Side-chain substitutions in a minibinder designed against rubrerythrin

The target was rubrerythrin from Thermodesulfobacteriota, possibly a single domain of the protein.

Target sequence: MASIFKAADVALAAMEVEQRGKAFYDHLVEVSEDPRTKELFAYLAEEEVAHENTFREMYDRIKDVAMPAWCNEEEFLNYLRSLIDTHTLFVYGDLEVVKEKVKTREDAMRLAMSFEKDSILFFKEMKDFVPESEKKHVEECIEEERSHLRKLTGMR

Starting binder sequence: QSIEDQIAYAIVVLMFLALVLRKLRRQLRILEDVLDDDPDDDDIKRKISSVRRKISKIRRFQAFFKRKLRRLESQ

This is the structural model for those sequences.
Amino acid sequence: MASIFKAADVALAAMEVEQRGKAFYDHLVEVSEDPRTKELFAYLAEEEVAHENTFREMYDRIKDVAMPAWCNEEEFLNYLRSLIDTHTLFVYGDLEVVKEKVKTREDAMRLAMSFEKDSILFFKEMKDFVPESEKKHVEECIEEERSHLRKLTGMR
Amino acid sequence: QSIEDQIAYAIVVLMFLALVLRKLRRQLRILEDVLDDDPDDDDIKRKISSVRRKISKIRRFQAFFKRKLRRLESQ
Repeated sequence: MASIFKAADVALAAMEVEQRGKAFYDHLVEVSEDPRTKELFAYLAEEEVAHENTFREMYDRIKDVAMPAWCNEEEFLNYLRSLIDTHTLFVYGDLEVVKEKVKTREDAMRLAMSFEKDSILFFKEMKDFVPESEKKHVEECIEEERSHLRKLTGMR
Repeated sequence: QSIEDQIAYAIVVLMFLALVLRKLRRQLRILEDVLDDDPDDDDIKRKISSVRRKISKIRRFQAFFKRKLRRLESQ
């Protein structure tokens, strides 16, 4: 059924979210004058690429998986579609707000540390539901993000 | 539809919901920083409330899919 979310549709939506996130951070790199701020946004852009590659690999594995019958909740599907279609998921499309907020090295450092904490949370949530064979890889991602957070904290 | 396919679907949805939640949390932090600089900004207050409602709804969907995944994996 063309109106039903297949697993592939969810993976494609995730890839689009990561692609727009990358484009957003690339733009911040271009408009930032401070080298530390540029480095932060370039790093965050690369993080979006790594996440996009993860979803791309999933797309290739699951592109024919249909939505299960127990997931036929119109409210859920309409809500997800609404989130994808609005600019809400793409807070990064609100460049004017971020440009106004990131004016100093201190602002950039505060946002960087906060975003690293969010990335740690993201991987911890993934660890709860990925297959056992993937948990070690996810733990390595968590430790990498913690190392980045420690580096940022030491640079204050 | 096989149990394995149903598990794969639930995992993909949970990964997407985690991604959305991360984006919303980052948006919320930016809006909160803006409000700290401009505490009287009612438009920002409304945006914060809207984002918090979206976060709450995403977490309810996460709970549903996590429970379903656990049931599927126990079969």

Binding was never measured, and every structure and outcome described here is a computational prediction.

The first variant was Arg29Gln/Phe65Tyr/Leu69Ile. In the starting design, which served as the baseline, Arg29 of the binder's first helix formed a salt bridge with target Asp118 and a hydrogen bond with target Ser114. On the second helix, Phe65 lay against target Trp70, Cys71 and Phe76, and Leu69 against target Phe129. The variant was flagged for a large predicted loss of affinity and was dropped. It could not be placed reliably on the target, so its contacts were unknown. The lost charge, a hydroxyl added to a nonpolar patch or a β-branched side chain in the helix could each have contributed.

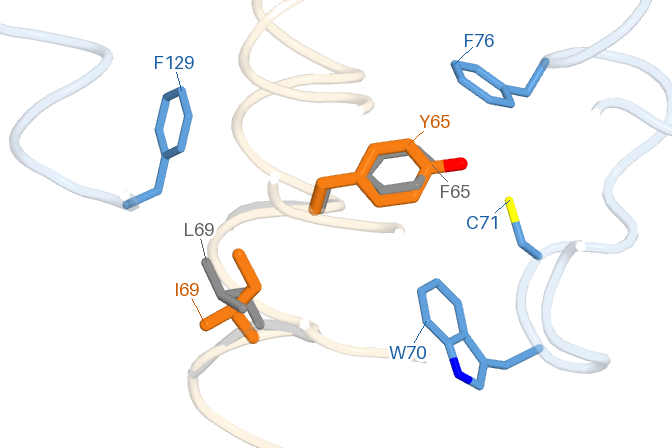
Phe65Tyr and Leu69Ile with target Trp70, Cys71, Phe76 and Phe129, showing old side chains in gray, new ones in orange and target residues in blue. Here and below, any dashes link polar atoms that lie close in one sampled model; the text follows the consensus of the predictions, so the two can differ.

Leu14Val/Arg29Gln/Phe65Met changed two of the same positions along with Leu14, a first-helix residue that touched target Phe129. With these substitutions in place, the binder was predicted to fall far below the baseline, which was kept. No dependable bound arrangement emerged. Valine has a shorter reach than leucine, and methionine lacks a flat ring to set against target Trp70 and Phe76. Arg29Gln was common to both variants, but it was never tested alone.

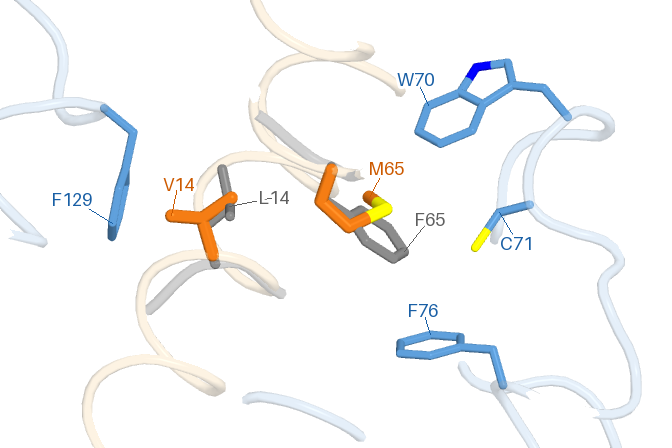
Phe65Met and Leu14Val with target Trp70, Cys71, Phe76 and Phe129.

Tyr9His/Phe16Tyr/Leu69Tyr came next. Binder Tyr9 hydrogen-bonded to the backbone of target Phe5 and nestled among target Lys6, Ala7, Ala66, Met67, Pro68 and Cys71. Phe16, further along the first helix, was surrounded by target Val10, Ala13, Ala14, Leu80 and Ile84, while Leu69 met target Phe129. According to the structural model, the combination greatly decreased binding, and it was discarded. The binder's position was uncertain. Histidine may have been too short to replace Tyr9, or either new tyrosine may have fitted poorly.

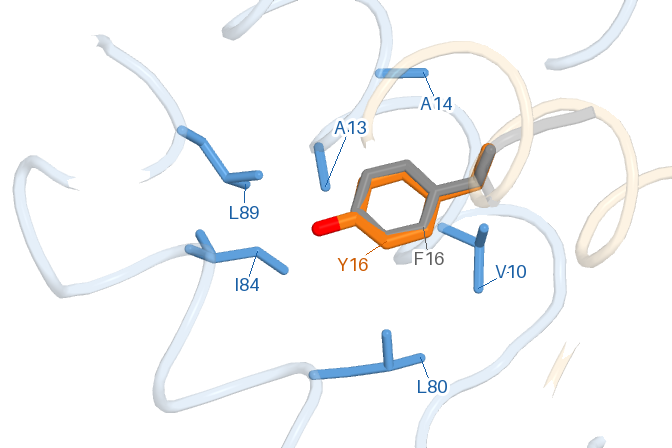
Phe16Tyr with target Val10, Ala13, Ala14, Leu80, Ile84 and Leu89.

Phe16Tyr was then made alone, adding just a hydroxyl to the ring held in that aliphatic pocket of the target. For the modelled complex, this was a strongly affinity-reducing change, and Phe16 was retained. Again no trustworthy placement was found. The pocket's side chains offer no hydrogen-bonding partner, so the hydroxyl probably either clashed or was buried unsatisfied. This substitution could have accounted for the previous result on its own, leaving the effects of Tyr9His and Leu69Tyr unresolved.

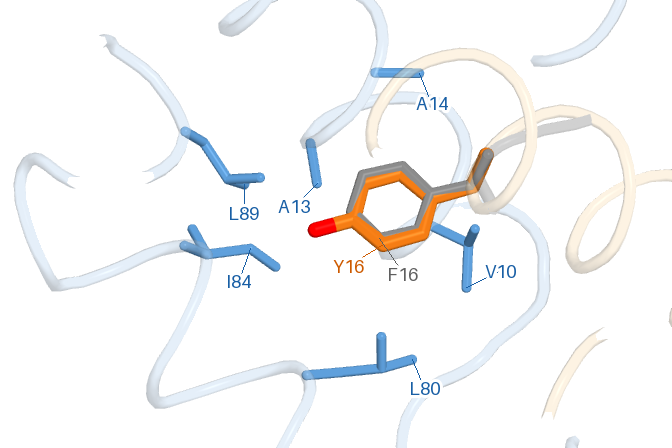
Phe16Tyr and the surrounding target residues Val10, Ala13, Ala14, Leu80, Ile84 and Leu89.

Arg26Phe replaced a first-helix arginine that formed a salt bridge with target Glu48, hydrogen-bonded to target Ser119 and the backbone of target Phe115, and rested along target Phe115 and Asp118. The substitution was flagged for a predicted affinity gain and became the baseline. Phe26 gave up the polar interactions and settled against target Leu111. With leucine and phenylalanine nearby on the target, burying a nonpolar side chain was plausibly worth more than bonds for which a charged group must shed its water.

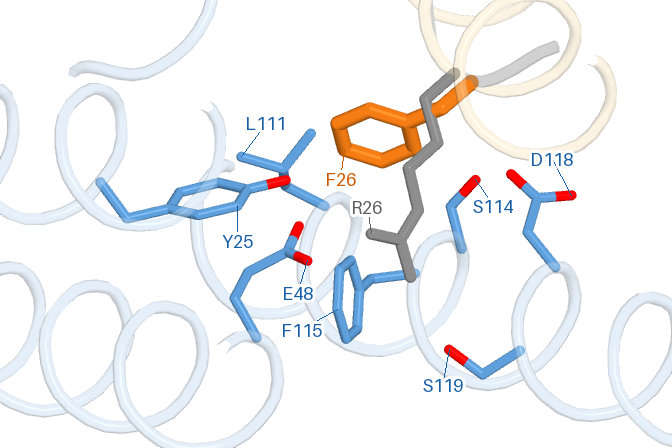
Arg26Phe with target Glu48, Leu111, Phe115, Asp118 and Ser119.

Met15Val/Ile58Phe altered one residue on each binder helix. Met15 reached among target Phe55, Met58, Met126 and Phe129, and Ile58 leaned on target Tyr79. With the pair in place, the binder was expected to perform far worse than the baseline, and neither was kept. The model did not settle on a bound position. Valine may have left a cavity where the long, flexible methionine had been, or phenylalanine may have crowded target Tyr79.

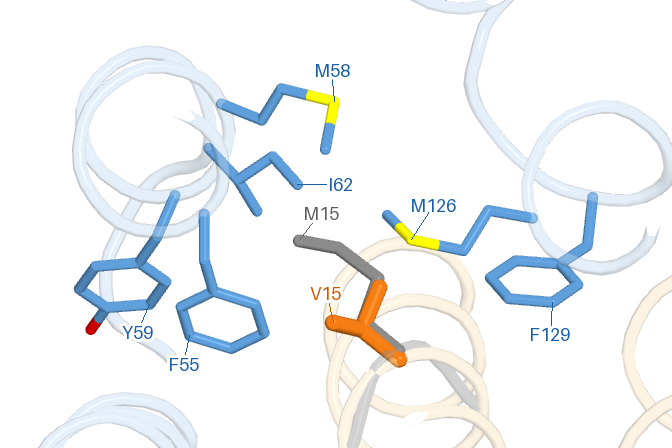
Met15Val with target Phe55, Met58, Met126 and Phe129.

Gln6Pro fell near the start of the binder's first helix, where the glutamine contacted target Pro68 and Trp70 and hydrogen-bonded to the latter. According to the structural model, it sharply decreased binding, so the baseline stood. No credible complex was obtained. Proline lacks a backbone amide hydrogen and probably distorted the helix one turn from Tyr9, which may have mattered more than the missing side-chain bond.

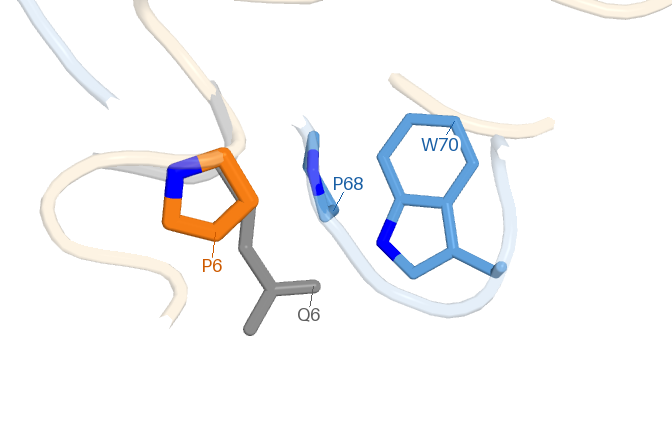
Gln6Pro with target Pro68 and Trp70.

Leu14Asp/Asp37Asn added a negative charge at one first-helix position and removed one at another. Leu14 touched target Phe129, and Asp37 formed a salt bridge with target Lys101. For the modelled complex, the variant was an affinity-reducing change and was set aside. Asp14 still met target Phe129, but Asn37 only grazed target Lys101. Elsewhere, the binder lost the Arg25 salt bridge to target Glu125 and the contacts of Tyr9 with target Val65 and of Met15 with target Phe129. Binder Ile11, Val12 and Val13 gained contacts with target Phe129, Ala11 and Val10, respectively. A carboxylate beside an aromatic ring and the lost charge pairs were all plausible costs.

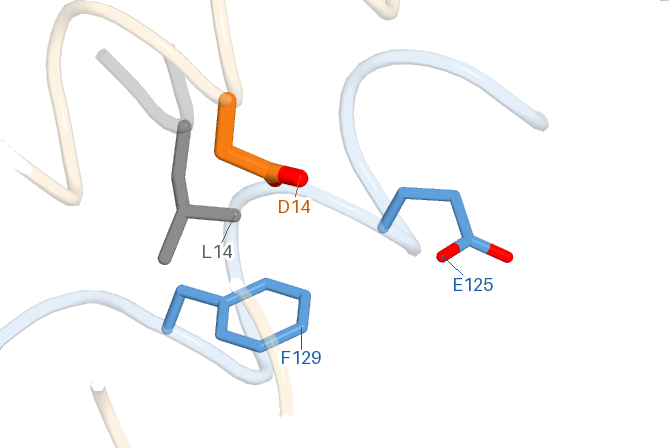
Leu14Asp with target Glu125 and Phe129.

Ala8Leu enlarged a first-helix residue that made only glancing contact with Ile62 and Val65 in a target loop. It was flagged for a large predicted affinity loss, and alanine was retained. The binder could no longer be positioned with any certainty. The light contact of Ala8 apparently did not indicate spare room, and leucine may have collided with the loop.

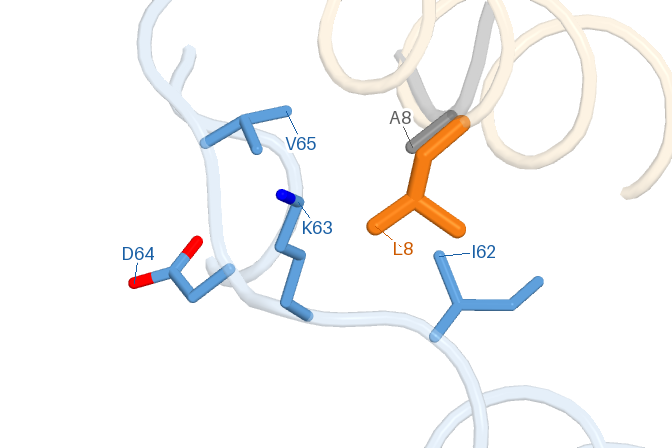
Ala8Leu with target Ile62, Lys63, Asp64 and Val65.

Lys68Ile changed a second-helix lysine that lay along target Trp70. With it in place, the binder was predicted to roughly match the baseline, and it was not adopted. Ile68 kept the tryptophan contact. Binder Lys54 gained a hydrogen bond to target Tyr79 involving the backbone, while binder Tyr9 lost its bond to the backbone of target Phe5. The aliphatic part of lysine probably already supplied what isoleucine could offer here.

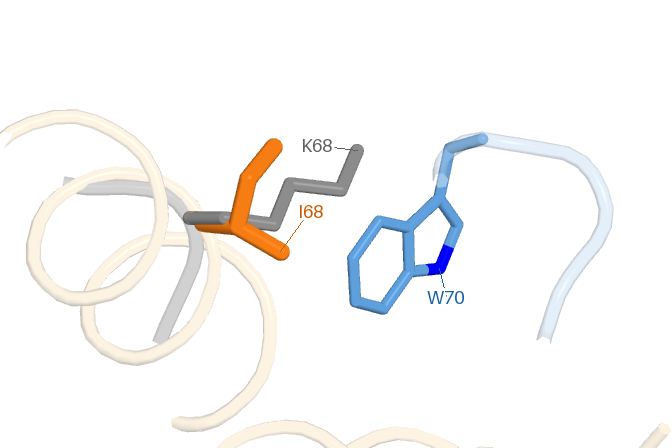
Lys68Ile with target Trp70.

Arg22Pro/Val34Ala involved two residues of the binder's first helix. Arg22 formed salt bridges with target Glu18 and Glu48, hydrogen-bonded to target His51, and contacted target Phe115, Asp118 and Phe122. Val34 touched target Lys101. According to the structural model, the pair greatly decreased binding, and it was discarded. No reliable docking resulted. A proline in the middle of the main binding helix was the likeliest cause, although its effect was not separated from that of Val34Ala.

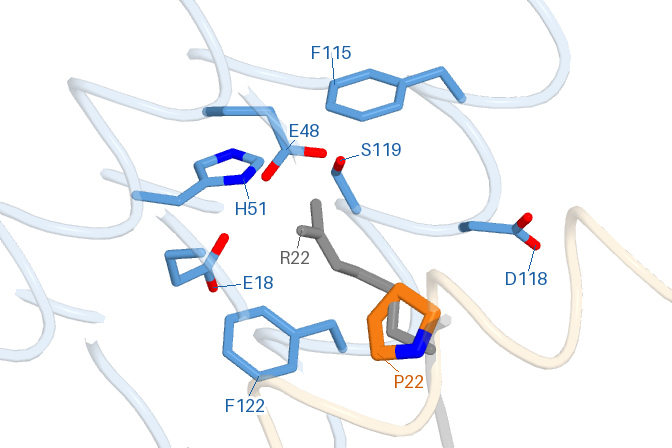
Arg22Pro with target Glu18, Glu48, His51, Phe115, Asp118 and Phe122.

Asp33Tyr/Phe65Leu followed. Asp33, on the first helix, formed a salt bridge with target Arg110 and contacted target Lys101, including through a backbone hydrogen bond. Phe65 still faced target Trp70, Cys71 and Phe76. For the modelled complex, this was a strongly affinity-reducing change, and the baseline was kept. The bound geometry was unresolved. Tyrosine removed an acid from a basic patch of the target, and leucine removed a ring from an aromatic one. Every variant that replaced Phe65 fared badly, but each also carried other substitutions.

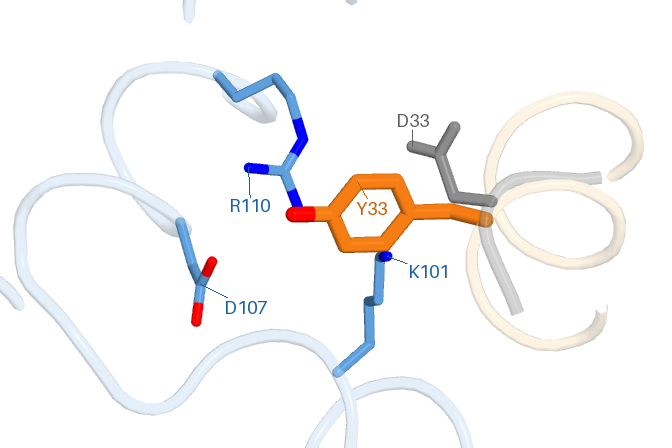
Asp33Tyr with target Lys101, Asp107 and Arg110.

Arg22His returned to the arginine that bridged target Glu18 and Glu48 and bonded to target His51. It was flagged for a predicted gain in affinity and was carried forward. His22 formed neither salt bridge, instead hydrogen-bonding to the backbone of target Asp118 and fitting against target Asp118, Ser119 and Phe122. A compact polar ring may have suited this spot better than a long charged chain. The result also suggested that the lost salt bridges did not explain the outcome with proline.

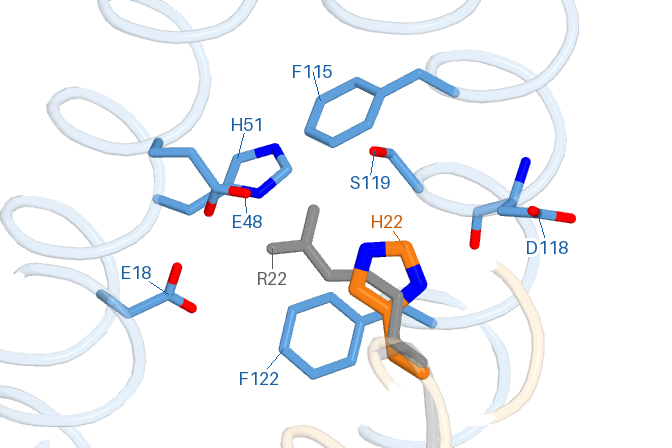
Arg22His with target Glu18, Glu48, His51, Asp118, Ser119 and Phe122.

In Ile11Thr/Arg29Tyr/Glu73Arg, the outgoing Ile11 touched target Pro131, Arg29 bonded to target Ser114 and Asp118, and Glu73, late in the second helix, had no consistent partner on the target. With all three in place, the binder was predicted to outbind the baseline and replaced it. Thr11 only brushed target Ile62, Phe129, Val130 and Pro131. Tyr29 lay against target Leu111 and Ser114, and Arg73 hydrogen-bonded to the backbone of target Phe129. Binder Arg25 gained a salt bridge to target Asp118, and the His22 bond moved from that residue's backbone to its side chain. Further cover of target Leu111 or the new backbone bond may have helped, but no single substitution could be credited. A positive charge at binder position 29 was evidently not essential.

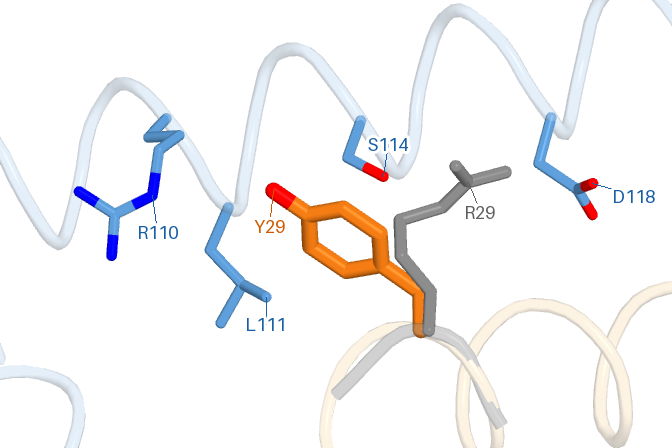
Arg29Tyr with target Arg110, Leu111, Ser114 and Asp118.

Gln6Val/Phe26Val/Lys57Phe replaced Gln6, which contacted target Pro68 and bonded to target Trp70, Phe26, which by then covered target Leu111, Ser114 and Phe115, and the second-helix Lys57, which lay along target Tyr79. According to the structural model, binding was about unchanged, and the baseline was retained. Val6 kept both neighbors without the hydrogen bond, Val26 touched target Phe115 and Asp118, and Phe57 stayed on target Tyr79. Binder Tyr29 gained contact with target Arg110, while binder Val13 and Phe61 lost contact with target Phe76 and Glu75, respectively. Opposing effects may have cancelled, but the tolerance of Val6 supported a backbone explanation for the Gln6Pro result.

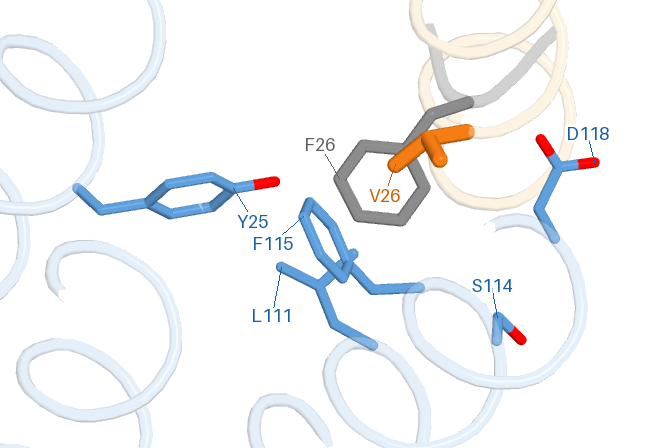
Phe26Val with target Leu111, Ser114, Phe115 and Asp118.

Val12Ala/Lys54Arg changed Val12, which sat on the first helix among target Ala7, Val10, Tyr59 and Ile62, and Lys54, which made a backbone-mediated hydrogen bond from the second helix to target Tyr79. For the modelled complex, the variant was an affinity-enhancing change and became the baseline. Ala12 touched target Val10 and Tyr59 and formed a backbone hydrogen bond with the tyrosine, while Arg54 kept the bond its predecessor had made. Binder Tyr9 gained contact with target Val10, binder Met15 reached target Tyr59, and the backbone of binder Phe16 bonded to that same tyrosine. The smaller side chain may have let target Tyr59 approach the helix, although a contribution from Arg54 could not be excluded.

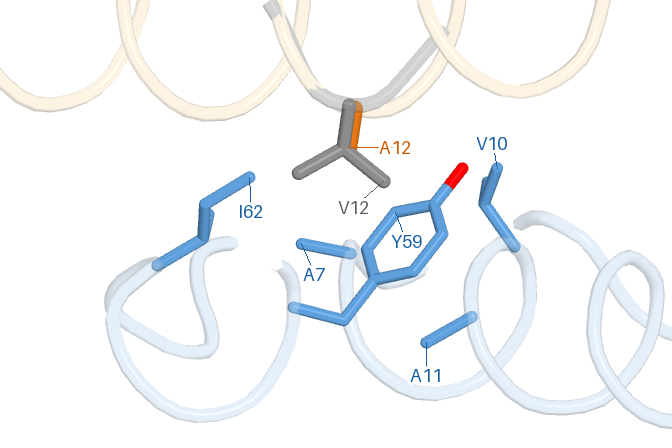
Val12Ala with target Ala7, Val10, Ala11, Tyr59 and Ile62.

This last variant was the best overall. It carried Ile11Thr/Val12Ala/Arg22His/Arg26Phe/Arg29Tyr/Lys54Arg/Glu73Arg, had a confidently modelled interface, and was predicted to bind far better than the starting design.

Final binder sequence: QSIEDQIAYATAVLMFLALVLHKLRFQLYILEDVLDDDPDDDDIKRKISSVRRRISKIRRFQAFFKRKLRRLRSQ

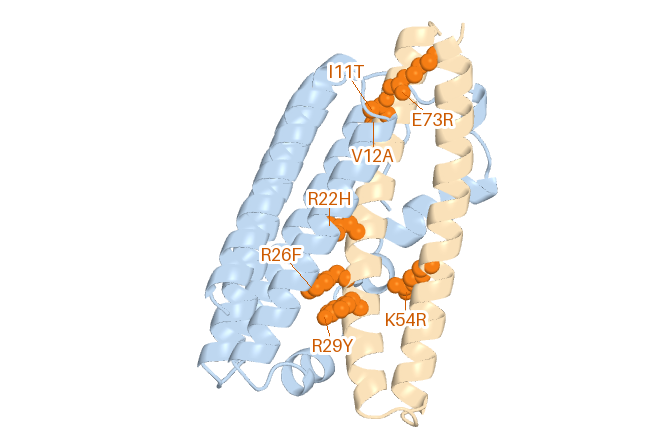
The final complex, with the target in pale blue, the binder in pale orange and side chains that differ from the start as orange spheres.

The predictions favored a binder whose first helix carried most of the interface on nonpolar and aromatic side chains. Phe16 in the target's aliphatic pocket had the most direct support. Binder Tyr9, Met15 and Leu19 also made extensive contacts, and Phe61, Phe64 and Phe65 on the second helix covered the patch formed by target Trp70, Phe76 and Tyr79, although none of these was tested singly. The model preferred histidine to arginine at binder position 22, beside target Asp118 and Phe122, and phenylalanine to arginine at 26, beside target Leu111. Tyr29, Ala12 and Arg73 were favored only in combination with other substitutions. Charge pairs persisted between binder Lys23 and Arg25 and the target's acidic residues, and between binder Asp33 and Asp37 and target Lys101, whereas binder position 68 accepted either lysine or isoleucine. The predictions argued against a hydroxyl on the ring at binder position 16, added bulk at 8 and proline within the first helix, and, less certainly, against an acid at 14, a short side chain at 15 or any replacement of Phe65.